Variants of a minibinder against a Vibrio DUF2846 protein

The target was a DUF2846 domain-containing protein from Vibrio.

Target sequence: MFNFSNGFYMKRICLLLGLTLVLAGCASTNTDASKSATLQNQKIKDGENKHSLMFRTVNGKKLEIPIFTTPYKATHLVSAGTSSLDIEVTHTSNTTEVVWASRFEVEINLVAGEKYFIKANETNWCINMTVVNAKGEEVSSKQSKPLYPFISMNHMKDRSLMERVLNKVKNAKCESI

Starting minibinder sequence: MKKKKEYIVIIFPKPPTNKKPIKTDNPAVKKVLKLNDFTLLSLKEDKGEDYTNIILDVESKDGDFGATIILKKLKEQ

In silico complex, binder last:
């Protein structure tokens, strides 16, 4: 039913034409959901640390964030099957002055009708990450990567800030998993 | 909204190599080197549809710290 020009018209569907209305091009949106998996972004808090856990690409293609949606709340409907996922985990806290993040690539066989989440924790300035299904079962390999700073050229002018940033970069120690 | 062409800077530590320094005419690279007292060991440019990455291998002037630095510039919007 929606075999025609699906990728280009996804942004146009957010108009008030109604997802349940029988209008041109919008007969049924639930048909593709039966062959799709769901990727759920989240934000978690651990003490003073906050982590945004976000799926960013599927098979190299960027996942679009809908207008008026906070990135860490986004829900993505993607085709079932074995896919390569690009994941970003950010770190913010009261003691950090810039955004820190880790990026991961995982390969997962996405099952139709299933929902997937990122499970992550931080130790020694590194992010330990795996992907889980709705039952909490791990469906990807575990990975551990350092937090890397994302700074501006203006930040680099602040010697005190740069000294603190470089010390954290130098001292990250990721566990062997 | 101001139209500033700013780089996102990402820093990855690596062991120092004691390689011979090179020079560059790239203004953004010169600024990074000057602000941090780094010497430049290599420079590579990687361009995509929506970005340009400048990839630097650097060492501190004292030789006790090395890094790969990525300057990522997103295509103007």
């Amino acid at each position: 039913m929606f075999n025609f020009s699906n990728g280009f018209y996804m942004k146009r569907i957010c108009l008030l034409l109604g997802l349940t209305l029988v209008l041109a091009g919008c007969a049924s949106t639930n048909t593709d959901a039966s062959k799709s998996a769901t990727l759920q972004n989240q934000k978690i808090k651990d003490g003073e640390n906050k982590h945004s856990l976000m799926f960013r690409t599927v098979n190299g293609k960027k996942l679009e964030i809908p207008i008026f949606t906070t990135p860490y709340k986004a829900t993505h409907l993607v085709s079932a099957g074995t896919s390569s996922l690009d994941i970003e985990v950010t770190h913010t806290s009261n003691t950090t002055e810039v955004v820190w993040a880790s990026r991961f690539e995982v390969e997962i066989n996405l099952v139709a009708g299933e929902k997937y989440f990122i499970k992550a924790n931080e130790t020694n300035w590194c992010i330990n990450m795996t992907v889980v299904n709705a039952k909490g079962e791990e469906v990807s390999s575990k990975q551990s990567k350092p937090l890397y700073p994302f700074i501006s050229m203006n930040h680099m002018k602040d010697r005190s800030l740069m000294e603190r940033v470089l010390n954290k970069v130098k001292n990250a120690k990721c566990e062997s998993i | 909204m101001k139209k500033k062409k700013e780089y996102i800077v990402i820093i990855f530590p690596k062991p120092p190599t004691n390689k011979k320094p090179i020079k560059t005419d790239n203004p953004a690279v010169k600024k990074v080197l000057k602000l941090n007292d780094f010497t430049l060991l290599s420079l590579k440019e990687d361009k995509g549809e929506d970005y340009t990455n400048i990839i630097l291998d650097v060492e501190s002037k004292d030789g006790d710290f090395g890094a790969t630095i990525i300057l990522k510039k997103l295509k103007e919007q």

All the structures and binding effects that follow were computed, and none was measured.

1. The first replacement in the binder, N36G, made predicted binding about the same. N36, in the binder's first helix, only grazed the target's M156 and M162, and glycine kept a faint touch on M156. Elsewhere, binder Y7 settled against target M153, while binder D37 lost its salt bridge to target R159, changes that may have offset each other. The reference, meaning the best design so far and the parent of each new mutant, remained the starting design.

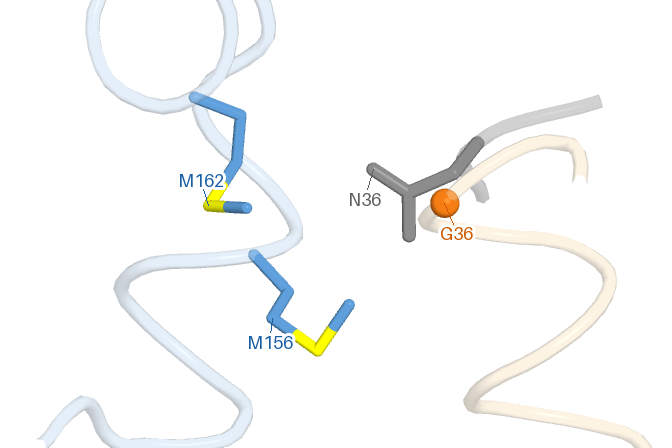
The N36G site, with the old binder side chain in gray, the new residue in orange and target residues M156 and M162 in blue. Each close-up shows one of several predicted models, with close polar atoms joined by dashes; the text counts only contacts that most of the models share.

2. Benchmarked against the reference, the I10Y mutant ranked lower for predicted binding. I10, on the binder's first strand, had rested against F150 on a strand of the target. With tyrosine there, the binder could not be placed reliably, so we have no new contacts to compare. A longer, rigid ring with a polar tip may have fitted beside F150 less well than compact isoleucine. I10 stayed.

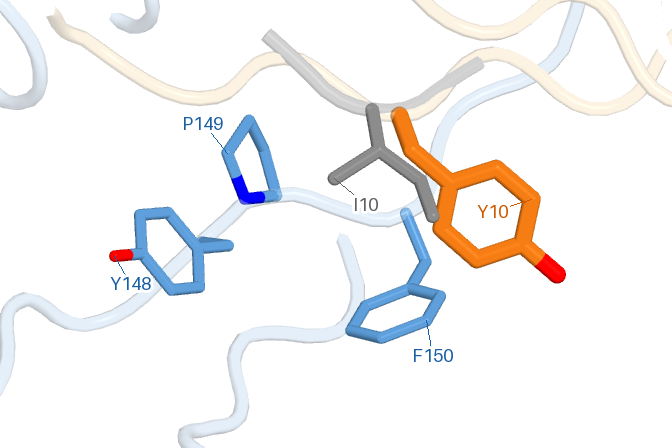
The binder's I10Y replacement, shown with target residues Y148, P149 and F150.

3. It seemed from the predictions that F12P, when placed in the reference, was unfavorable to binding. Further along the same binder strand, F12 had leaned on the target's Y148, whereas the mutant gave no trustworthy arrangement of the complex. Proline has little reach, lacks a backbone NH and tends to disrupt strands, so it probably cost both the side-chain contact and the local backbone shape. It was not kept.

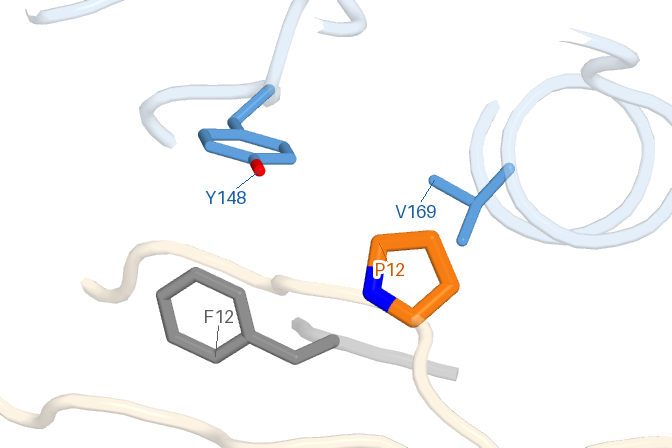
F12P in the binder, with the target's Y148 and V169.

4. For the V32L mutant, modelled binding to the target deteriorated. V32, in the first helix of the binder, had nestled against the target's M153 and M156. Leucine is also hydrophobic, yet it left the binder's position uncertain. That suggests a problem of size or shape, with too little room beside these methionines for a longer side chain. The reference kept its valine.

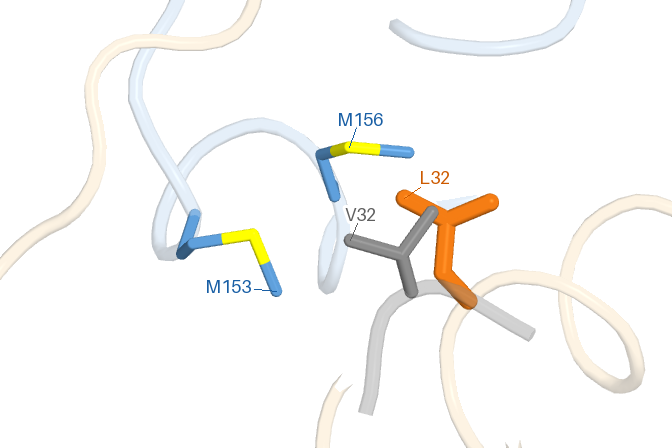
V32L in the binder, beside target residues M153 and M156.

5. I8T made predicted binding weaker. Like I10, the binder's I8 lay on the first strand and touched target F150. No dependable structure of the mutant complex emerged. Threonine retains the branching that suits a strand, but it is smaller and carries a hydroxyl, so the likely loss was nonpolar cover for the aromatic ring. This replacement was dropped.

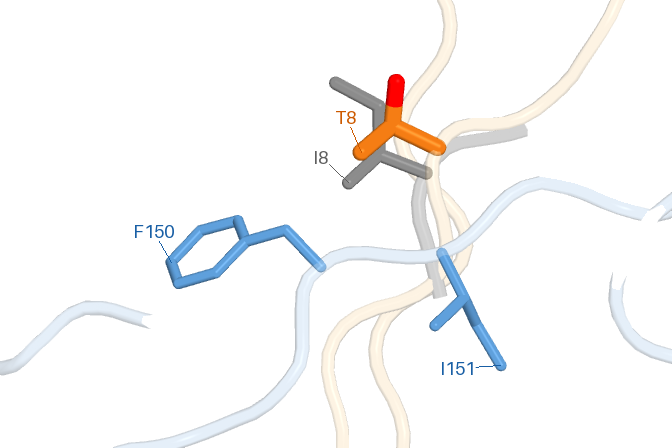
The I8T site on the binder, with F150 and I151 of the target.

6. Set against the reference, the K31M mutant ranked about equally for computed binding. K31, in the binder's first helix, lay against target M153, with its positive charge near that of target K157. Methionine preserved the M153 contact and removed the pairing of like charges, and the binder shifted on the target. You might expect a gain from that relief, but perhaps the repulsion was mild, or the shift cancelled the benefit. K31 was retained.

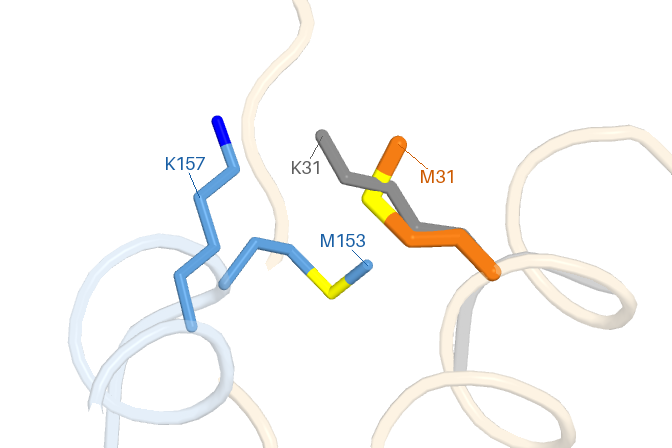
K31M with target residues M153 and K157, the old binder superimposed on the new pose.

7. Placed in the reference, L35E appeared strongly unfavorable to predicted binding. L35, also in the first helix, had pressed against the target's M156 and K157. Glutamate could in principle pair with that lysine, but the mutant had no well-defined placement to support the idea. More likely, leucine had been covering the methionine and the nonpolar stem of the lysine, where a charge would be costly to bury. L35 stayed.

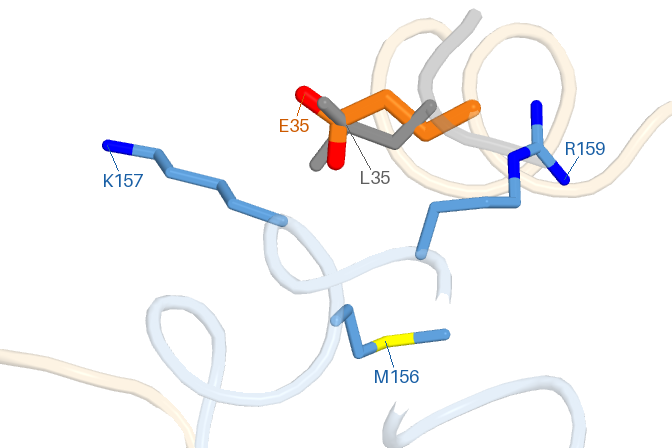
The binder's L35E replacement, with target residues M156, K157 and R159.

8. For the F65H mutant, computed binding deteriorated sharply. F65, on the binder's fourth strand, had lain against L166 and K170 on a target helix. With histidine, it was unclear where the binder would sit. Histidine is smaller and much more polar than phenylalanine, so this patch seemed to need a broad hydrophobic face, which a ring alone did not guarantee. The reference was unchanged.

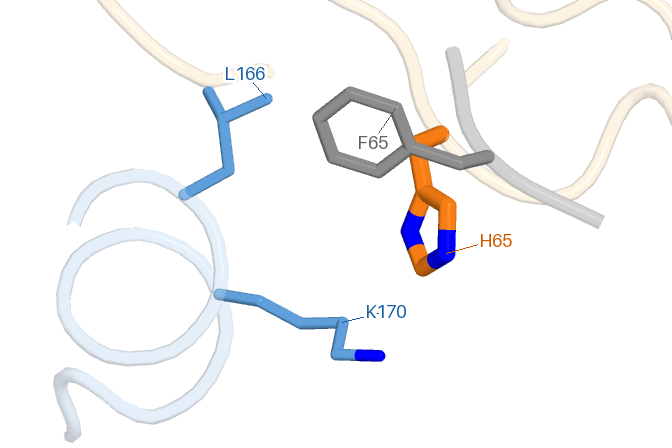
F65H in the binder, shown with L166 and K170 of the target.

9. V9E made predicted binding far weaker. V9 had joined the binder's first strand to the target through a backbone hydrogen bond with I151, while its side chain met the target's I151 and M156. The mutant could not be positioned with confidence. Glutamate has the same backbone groups, but a charge among those hydrophobic neighbors probably made the strand pairing hard to sustain. V9 was kept.

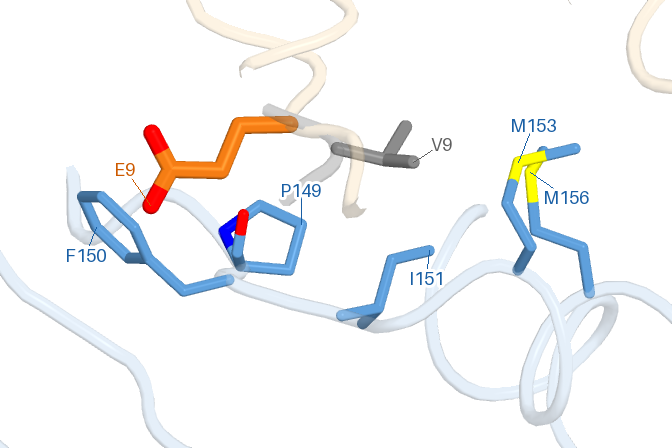
The V9E mutant overlaid on the earlier design's pose, with target residues P149, F150, I151, M153 and M156.

10. Compared with the reference, the F12M mutant ranked higher for predicted binding. Methionine met target Y148 from the first strand, as phenylalanine had, but the binder shifted. Binder Y7 came against target M153, and the salt bridge from binder D37 to target R159 was lost. A flexible side chain may have let the binder seat itself better, while offering the reach and ordinary backbone that proline lacked. This mutant became the reference.

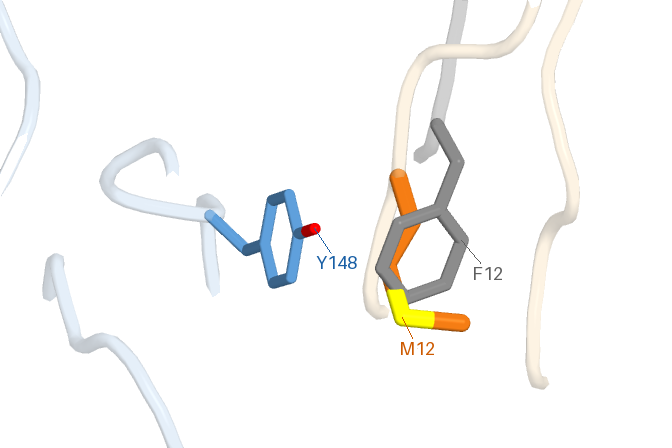
F12M in the binder, next to the target's Y148.

11. It seemed that I11M, when placed in the new reference, was highly unfavorable to modelled binding. In that reference, I11 on the binder's first strand formed a backbone hydrogen bond with target P149 and fitted against both P149 and target L166. Methionine left no reliable picture of the complex. Isoleucine branches close to the backbone and favors strands, so it may have steadied this pairing in a way that methionine could not. I11 remained.

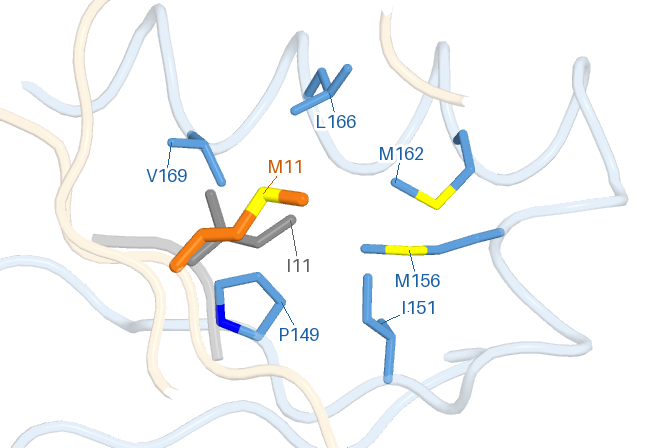
The binder's I11M replacement, with target residues P149, I151, M156, M162, L166 and V169.

12. For the D50E mutant, binding to the target was predicted to improve. D50, in a binder loop, had formed a salt bridge with target K62. Glutamate carried the same charge on a longer side chain, yet made no lasting contact with the target. The contacts therefore did not explain the gain. D50E was carried forward, making F12M/D50E the reference.

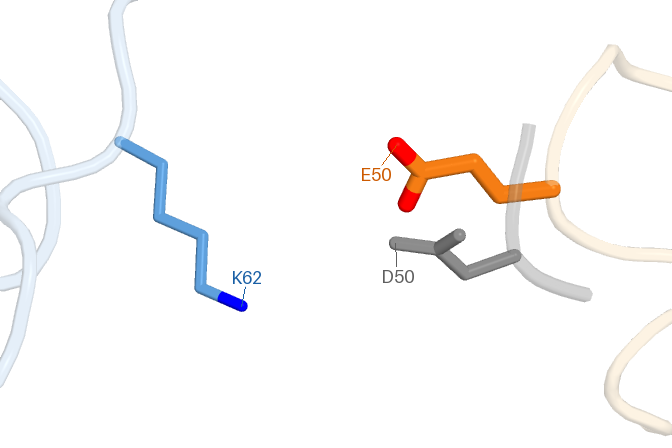
D50E in the binder, shown with target K62.

13. K72E made predicted binding stronger. K72, on the binder's fourth strand, had no consistent partner on the target, whereas glutamate formed a salt bridge with target R103. Offering that arginine an opposite charge plausibly accounted for the gain. The packing also adjusted, with binder I11 taking over from V9 against the side chain of target I151. The reference became F12M/D50E/K72E.

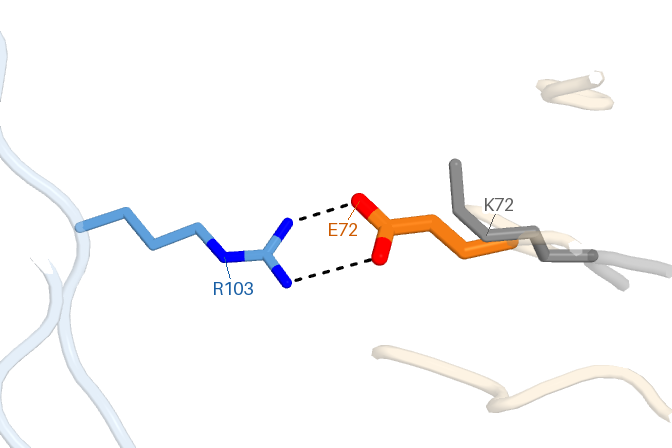
The K72E site on the binder, with R103 of the target.

14. Benchmarked against the reference, the M12F mutant, which restored the starting residue, ranked far lower for computed binding. Either side chain reached target Y148, but with phenylalanine the binder moved. Binder E72 lost its salt bridge to target R103, and the packing against target I151 passed from binder I11 back to V9. This supported the inference that position 12 influenced how the whole binder sat, with effects well beyond its own contact. M12 was kept.

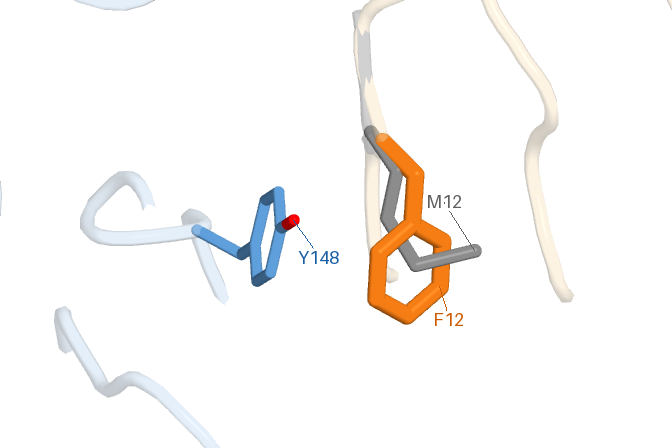
M12F with target Y148, the old binder superimposed on the new pose.

15. In the predictions, V32I appeared unfavorable to binding when placed in the reference. Isoleucine still reached the target's M153 and M156 from the first helix, but its neighbors rearranged. Binder V9 gained contact with target I151 and M153, while binder I11 lost I151 and binder K31 lost M153. Together with V32L, this suggested that even one extra carbon crowded the site. V32 stayed.

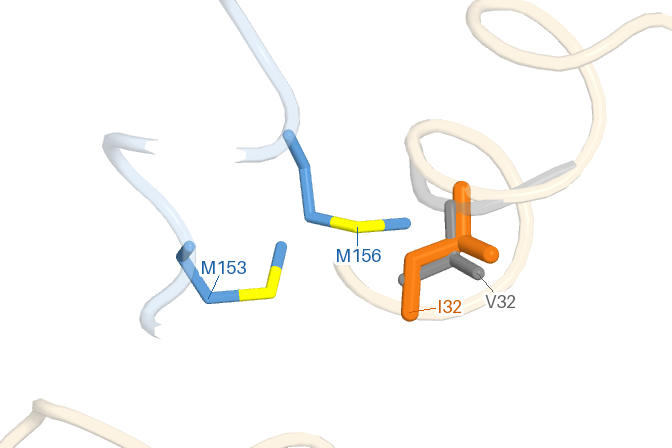
V32I with target residues M153 and M156, the old binder overlaid on the new pose.

The best design overall was F12M/D50E/K72E. It ranked far above the starting design for predicted binding, and its interface was modelled with confidence.

Final sequence: MKKKKEYIVIIMPKPPTNKKPIKTDNPAVKKVLKLNDFTLLSLKEDKGEEYTNIILDVESKDGDFGATIILEKLKEQ

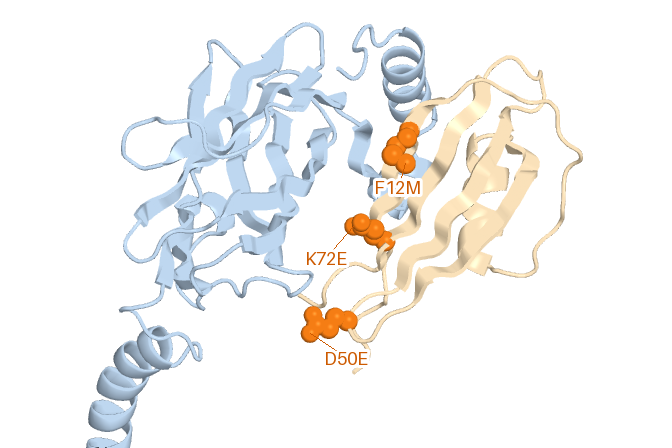
The whole final complex, with the target in pale blue, the binder in pale orange and the side chains changed by F12M/D50E/K72E as orange spheres.

So what did this target want from a binder? The predictions favored a hydrophobic first strand, paired through the backbones of binder V9 and I11 with target I151 and P149. Positions 8 to 11 did best with branched, nonpolar side chains: I8 and I10 against target F150, V9 against M156, and I11 against I151 and L166. At position 12, beside target Y148, flexible methionine was preferred to phenylalanine or proline.

Around that strand, the predictions favored a small valine at binder position 32 against target M153 and M156, leucine at 35 against M156 and K157, and phenylalanine at 65 against the target helix bearing V169 and K170. Glutamate was preferred at 72, where it paired with target R103, and at 50, for no evident structural reason. Positions 31 and 36 each tolerated the replacement tried.

The predictions weighed most heavily against a negative charge at binder position 9 or 35, histidine at 65, methionine at 11 and a return to phenylalanine at 12. They also disfavored threonine at 8, tyrosine at 10, proline at 12, and the larger leucine or isoleucine at 32.